# Designing a minibinder against an AbiTii domain-containing protein

The target was a bacterial AbiTii domain-containing protein, or possibly one domain of it.

Target sequence: MPTEQLFRIKSQLSTKELTVSDGLLLTLRALRGHLPENRLLWLNRELLGYRPEDLEEFSPPEPKKNVFPRIVMLWSPARKQHEEEKLTSPRYRYLQGTWGKLNESGGITTVAAPQLLEKSIFCNIGLQQLEAQLQEMEDQEGSLFSMSHDLETGAEFYCFARELSRIAEAVRIKLCQFIDEAMQELG

Starting binder: MYPRLSFEQAMRLFKQQFKNIKEWFKREYKKAKNEEERRRAVREAIKAYREVLQFMREYLRLYRRSNQ

The two are predicted to dock like this:
């Protein structure tokens, strides 16, 4: 019965006997055939990563009233109203940090690349890849790492390694909540 | 693999961010057409400066811990 298996998965997630990626995979396997595929979408995205198409389904980024105004990207108008369900951007997936170019004195001007003033970027890698990166960063959670490279400007995004740990733990919590909801529904 | 920053590289990054804030502020202040826009530029520059200081302070705290 999937409810017994789900309870076991949740227990092992809570005690950290399972990695988050293993918990996602086992939950997907337990629920396939018991819930519609659209209910499993979040599990797939967190396990394998967010594709550019997945990001286009979210609401457009809101203009931020930071020090540096950002260009608002207009929502592309497939205009197709999802039937009542809009995907919301998973806020816990944003890495906090800063853009920079260490090979140049002076840094990046705001005029040339205003998106580089942003203090956060969306982390699109799946939990399997994310946890593999955390293993390579063992005992370095307080160090700064270059997490992304912008090909047009040559700038890199720097943040603390613990930003990845924070994402993993956020997903662990949300996965436990998802499992509770699924067990209640299958009942 | 994500490259790790050395202490020297991190200090250069912070210096770069302060310089970027200064250059942004100069441009926005010059570009402002009224007092409200000038005050906003000042407030945003101070906020950005504080954020970089907080980021640098956290880095130094963690760096001292891991190098004891």
């Amino acid at each position: 019965m999937p409810t017994e298996q789900l309870f076991r998965i949740k227990s092992q997630l809570s005690t950290k006997e399972l990695t988050v990626s293993d918990g996602l995979l086992l939950t997907l396997r337990a629920l396939r055939g018991h819930l519609p595929e659209n209910r499993l979408l979040w599990l797939n995205r967190e396990l394998l990563g967010y594709r550019p198409e997945d990001l286009e389904e979210f609401s457009p980024p809101e203009p931020k009233k930071n020090v540096f105004p950002r260009i608002v990207m207009l929502w592309s108008p497939a205009r197709k109203q999802h039937e009542e369900e809009k995907l919301t951007s998973p806020r816990y997936r944003y890495l906090q940090g800063t853009w920079g170019k260490l090979n140049e004195s002076g840094g990046i001007t705001t005029v040339a690349a205003p998106q580089l003033l942003e203090k956060s970027i969306f982390c699109n890698i799946g939990l399997q890849q994310l946890e593999a990166q955390l293993q390579e960063m063992e005992d370095q959670e307080g160090s700064l790492f270059s997490m992304s490279h912008d090909l047009e400007t040559g700038a890199e995004f720097y943040c603390f390694a613990r930003e990845l740990s924070r994402i993993a733990e956020a997903v662990r919590i949300k996965l436990c909540q998802f499992i509770d909801e699924a067990m209640q529904e299958l009942g | 693999m994500y490259p790790r920053l050395s202490f020297e590289q991190a200090m250069r990054l912070f210096k770069q961010q302060f310089k970027n804030i200064k250059e942004w502020f100069k441009r926005e202040y010059k570009k402002a057409k009224n007092e409200e826009e000038r005050r906003r530029a000042v407030r945003e520059a101070i906020k950005a400066y504080r954020e970089v200081l907080q980021f640098m302070r956290e880095y130094l705290r963690l760096y001292r811990r891991s190098n004891q």

All structures and outcomes here were predicted by computation and assessed at the binding interface, not measured.

## The helix faces and the N-terminal loop

The first mutant carried F55->Y in the binder's second helix, where the phenylalanine lay against target G97, L144 and F160. The change was computed to be strongly unfavorable, and the starting design remained the template. No reliable binding mode emerged, perhaps because the added hydroxyl was costly to bury in this largely nonpolar patch.

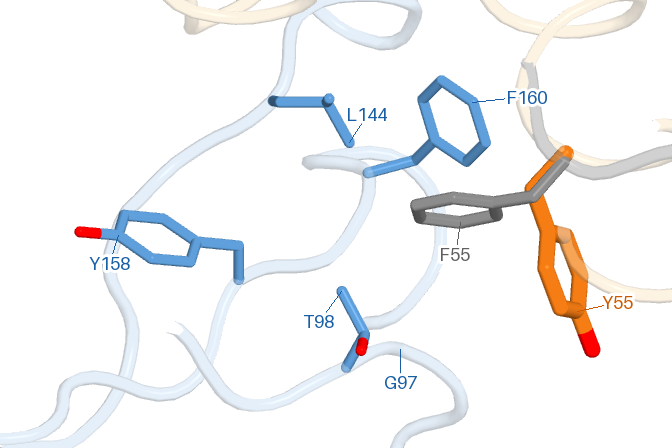
Binder F55->Y, with the old side chain gray, the new one orange, and target G97, T98, L144, Y158 and F160 blue. Throughout, dashed lines are the polar contacts of just the one model drawn; a bond that most other predictions lack is treated as absent in the text.

R4->P, in the binder's N-terminal loop, replaced an arginine that hydrogen-bonded to target Q140 and rested on S143 and F145. It was computed to be favorable and became the template. Proline kept the contacts with S143 and F145, although the hydrogen bond went and binder Y2 left target Q133, M137 and S146. The contacts do not explain the gain, but proline's restricted backbone may have held the loop in a suitable shape.

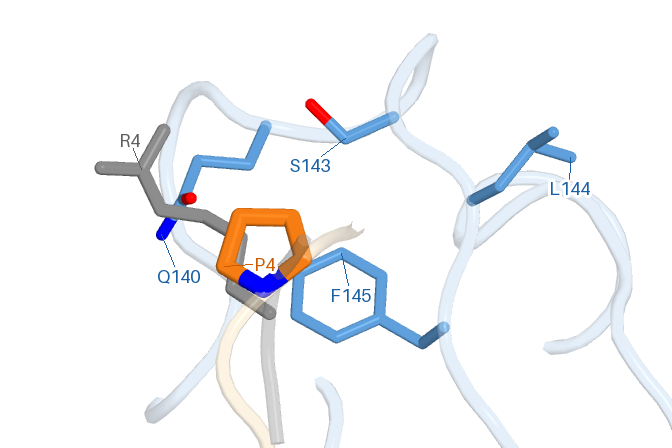
Binder R4->P beside target Q140, S143, L144 and F145.

N20->D/F55->M altered both binder helices. In the first, N20 touched target T110 and hydrogen-bonded to the V111 backbone; in the second, F55 covered target G97, T98, L144 and F160. Computed to be highly unfavorable, the pair was dropped. The mutant could not be placed with confidence, and the new charge, the lost aromatic ring or both could have been responsible.

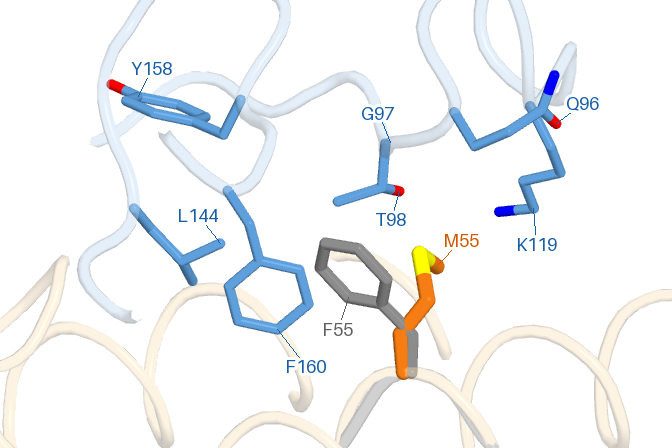
Binder F55->M with target residues including G97, T98, L144 and F160.

N20->S/Q54->E changed the same binder asparagine, next to target T110 and V111, along with a second-helix glutamine that had no lasting target contact. This combination was computed to be favorable and was carried forward. S20 only grazed target T109, A112 and A113, and E54 found no steady partner. Binder Q17 and I21 now reached target L116, and binder W24 traded target L117 for A113. Binder L13 lost target T98, and binder Q16 lost its bond to the target K101 backbone. The smaller serine may have let the first helix resettle, though neither mutation was tested alone.

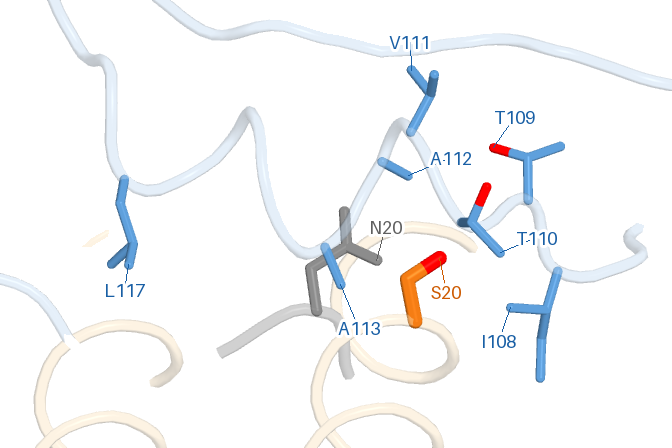
Binder N20->S near target T109, T110, V111, A112 and A113.

F14->L replaced a residue of the binder's first helix that only brushed target L144. The result was computed to be unfavorable, so F14 stayed. Leucine made no consistent target contact, and the interface shifted around it. Binder L13, K15 and Q16 gained contacts with target T98, I108 and K101, respectively, while binder L13 left target G100, binder Q17 left target L116, and binder E51 lost its salt bridge to target K119. The ring probably helped position the helices despite its small direct role.

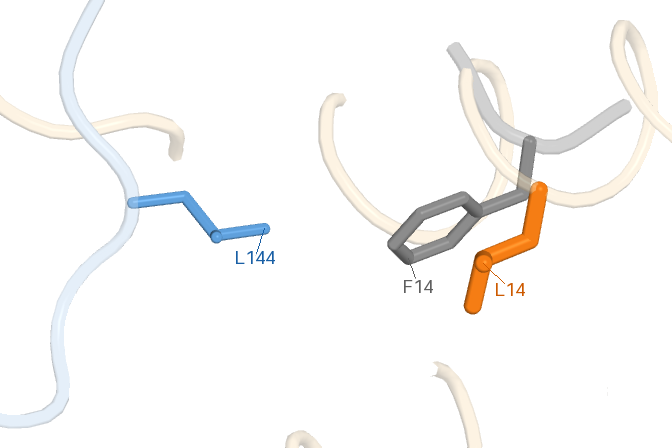
Binder F14->L and target L144.

Near the start of the same helix, Q9->M changed a glutamine that leaned on target L102. This single mutation was computed to be very unfavorable and was not kept. The prediction gave no dependable complex. Methionine would ordinarily suit a leucine neighbor, so the contact does not explain the result; the position may prefer a polar side chain.

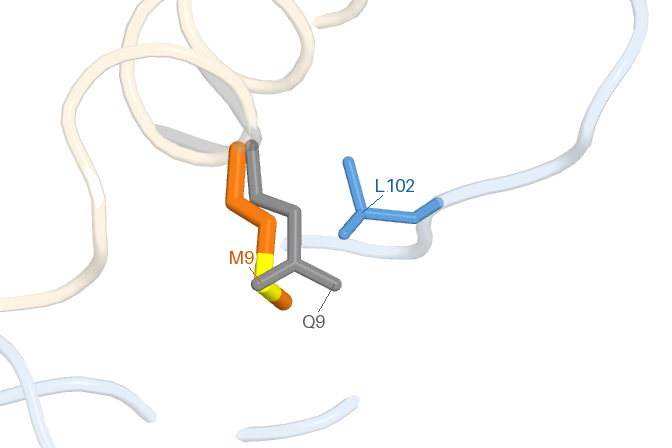
Binder Q9->M next to target L102.

P4->I/W24->K/E51->D spanned the binder's loop and both helices. P4 sat on target S143 and F145, binder W24 touched target V67 and A113, and binder E51 formed a salt bridge with target K119. Together the mutations were computed to be strongly unfavorable, leaving the template unchanged. The binder's placement became uncertain. A looser loop, a charge in place of a broad ring and a shorter reach toward the lysine were all plausible causes.

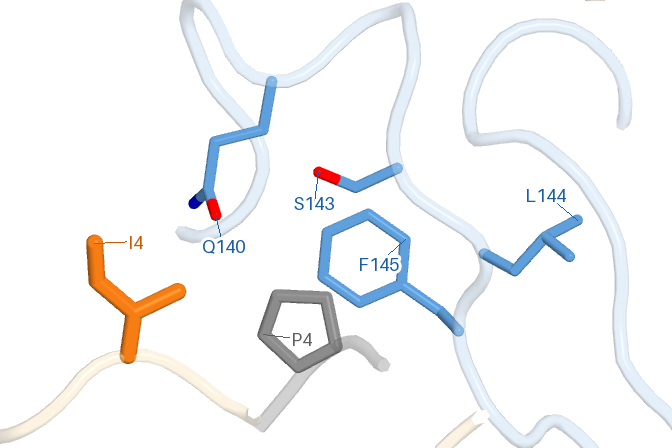
Binder P4->I with target Q140, S143, L144 and F145.

Y59->W/S66->R lay toward the end of the binder's second helix, where the tyrosine contacted target L144 and F160 and the serine hydrogen-bonded to the target G142 backbone. The mutant was computed to be unfavorable by a wide margin and was set aside. No convincing bound arrangement was found. Both replacements were bulkier, so either might have crowded this end of the interface.

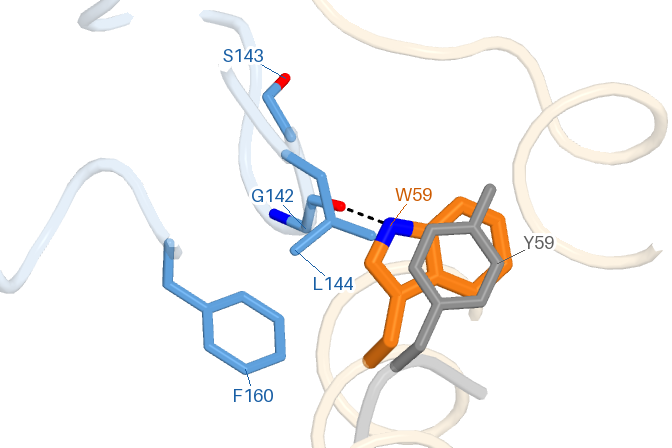
Binder Y59->W facing target G142, S143, L144 and F160.

## The target's backbone and nonpolar patch

Q16->N shortened a side chain in the binder's first helix that touched target L102 and hydrogen-bonded to the N103 backbone. The mutation was computed to be favorable and joined the template. N16 bonded to the backbone of both target K101 and L102, and binder R12 gained its own bond to the L102 backbone. Removing one methylene apparently set the amide at a better distance from this stretch of main chain.

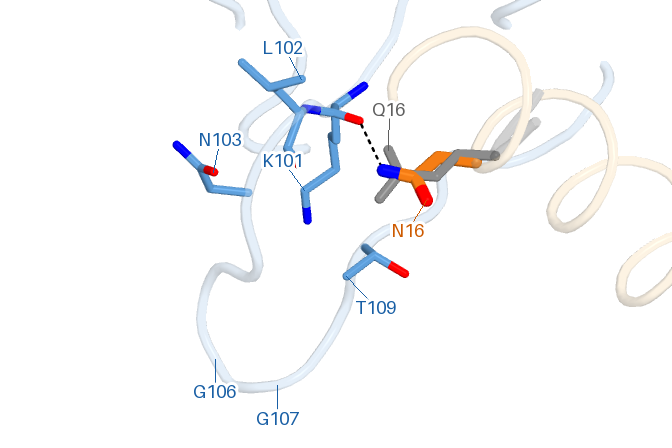
Binder Q16->N among target residues including K101, L102 and N103.

At the next binder position, Q17->R replaced a glutamine that hydrogen-bonded to target T98 and the W99 backbone while resting on L116. It was computed to be strongly unfavorable, and Q17 was retained. Arginine kept both bonds, added one to the target L116 backbone and touched L117. However, binder R12 lost its bond to target L102, and binder L13 and I21 lost target K101 and L116, respectively. The longer, charged side chain seems to have made its contacts at its neighbors' expense.

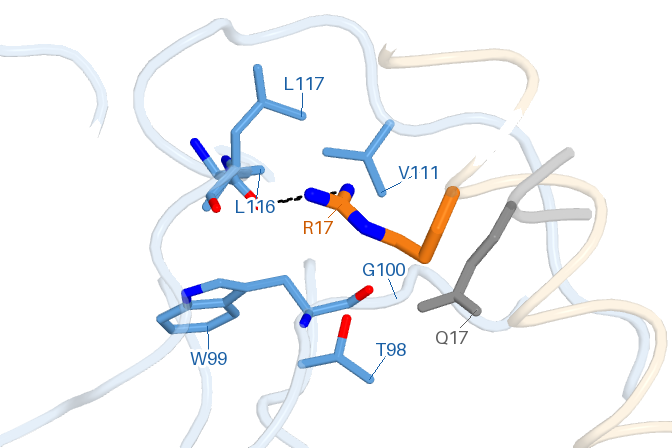
Binder Q17->R with target T98, W99, L116 and L117.

L5->E/F55->S/Y59->W changed three binder residues gathered around target L144. The loop leucine paired backbone to backbone with L144 and lay against it and target Y158. Both second-helix aromatics touched target L144 and F160, with the phenylalanine also reaching G97 and T98. The set was computed to be highly unfavorable and was discarded. No trustworthy complex resulted, plausibly because charged and small polar groups covered the nonpolar patch poorly, although the tryptophan may also have contributed.

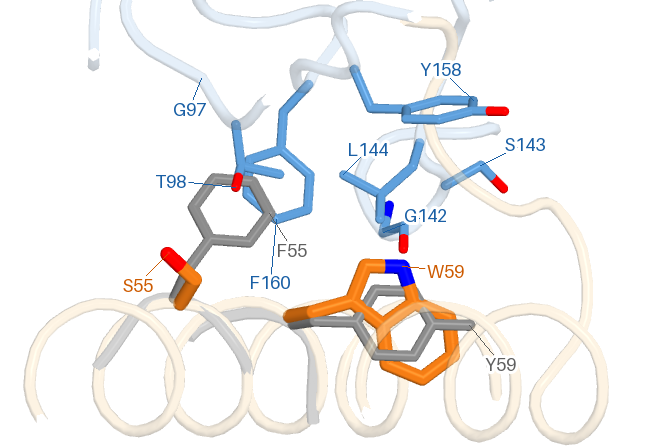
Binder F55->S/Y59->W over target G97, T98, L144, Y158 and F160.

## The interface rim and the N-terminal loop

P3->K replaced a binder loop proline that had no stable target contact in the template. Its effect was computed to be roughly neutral, and the template was left as it was. Lysine found no partner either, which probably explained the tolerance. Elsewhere, binder W24 and L62 picked up target A112 and G142, respectively, while binder M1 left target E136.

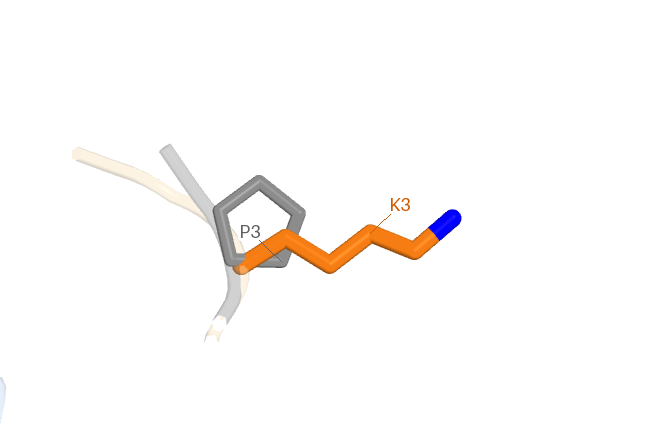
Binder P3->K, with no target residue near enough to be drawn.

K19->E reversed a charge on the binder's first helix, where lysine lay against target T110. This was computed to make little difference and was not adopted. Glutamate had no persistent target contact, while binder L62 gained one with target G142. The lysine's contact therefore seemed to contribute little.

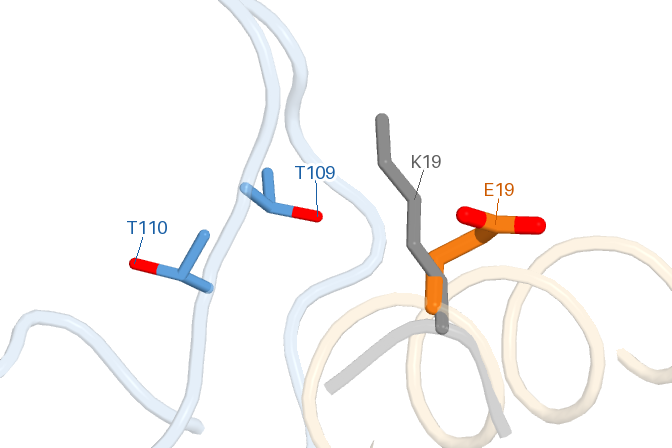
Binder K19->E beside target T109 and T110.

Y2->L/Q9->E/E44->V placed one mutation in the binder's loop and one in each helix. The tyrosine had skimmed target F145, the glutamine rested on target L102, and the glutamate lightly touched target L117. Computed to be favorable, this mutant became the template. Binder L2 made only slight contact with target F145 and S146, and binder E9 kept target L102. Binder V44 settled against target A113 and P114, and binder W24 gained target A112. Valine plausibly suited that small nonpolar surface, but the gain could not be assigned to any one mutation.

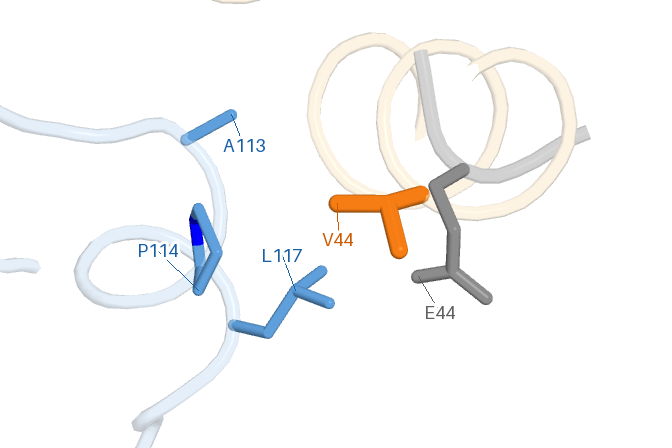
Binder E44->V near target A113, P114 and L117.

P4->V exchanged the binder loop proline that sat against target S143 and F145. The exchange was computed to be unfavorable, so proline remained. Valine touched target M137 and S143 but not F145. Binder L2 gained contacts with target Q133 and F145, whereas binder M1 lost target M137 and F145 and binder V44 lost target A113. This rearrangement fitted the idea that proline organized the loop.

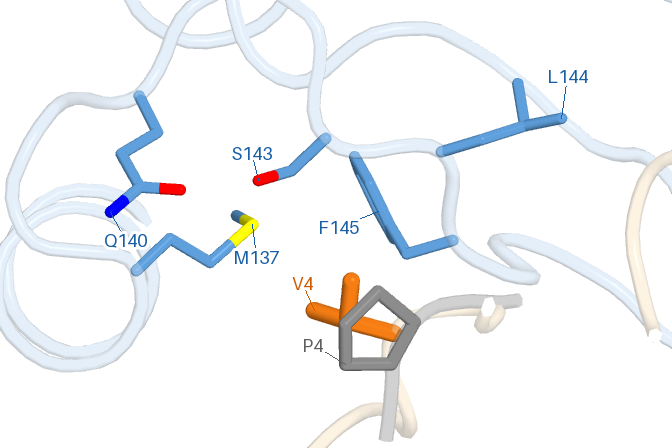
Binder P4->V with target M137, S143 and F145.

P4->W/E58->Q changed that proline again, on target S143 and F145, together with a glutamate of the binder's second helix that contacted target F160 and formed a salt bridge with R162. The pair was computed to be strongly unfavorable and was not retained. The binding mode could not be resolved reliably. A bulky residue on a freer loop, the loss of the charge pair, or both may have been at fault.

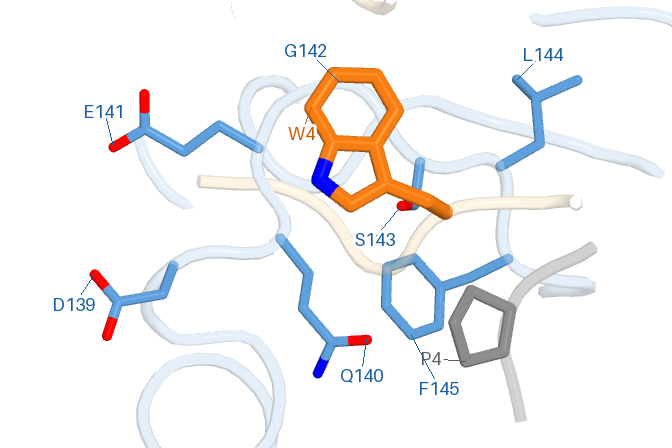
Binder P4->W alongside target residues D139 to F145.

## The whole interface

The best design overall carried Y2->L/R4->P/Q9->E/Q16->N/N20->S/E44->V. It was computed to be far more favorable than the starting binder, and its interface was predicted with confidence.

Final binder: MLPPLSFEEAMRLFKNQFKSIKEWFKREYKKAKNEEERRRAVRVAIKAYREVLEFMREYLRLYRRSNQ

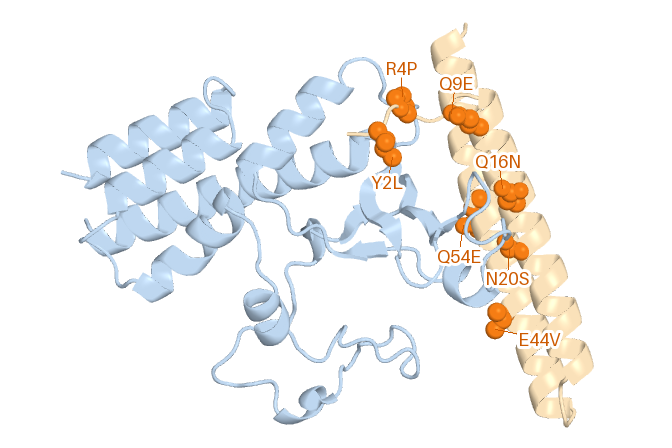
The final complex, with the target pale blue, the binder pale orange and the side chains that differ from the start as orange spheres.

The predictions favored a binder that covered target L144, Y158 and F160 with hydrophobic side chains, supplied by binder L5, F55, Y59 and L62. Phenylalanine was preferred at binder position 55, where even an added hydroxyl was costly, and at position 14, where its role seemed indirect. Proline did best at binder position 4, beside the backbone pairing of binder L5 with target L144.

Along target T98 to L102, the predictions favored amides of the proper length: asparagine at binder position 16 and glutamine at 17. Binder position 9 accepted glutamine or glutamate. Binder S20, W24 and V44 lined target T110 to P114, and binder E51 and E58 paired with target K119 and R162, respectively, although these five positions were varied only in combinations. Binder positions 3 and 19 tolerated the mutations tried.

The predictions argued against arginine at binder position 17, methionine at 9, and replacing P4, F14 or F55. Less directly, they argued against putting charged or small polar side chains over the target's nonpolar patch, adding bulk at the end of the binder's second helix, or disturbing the two salt bridges.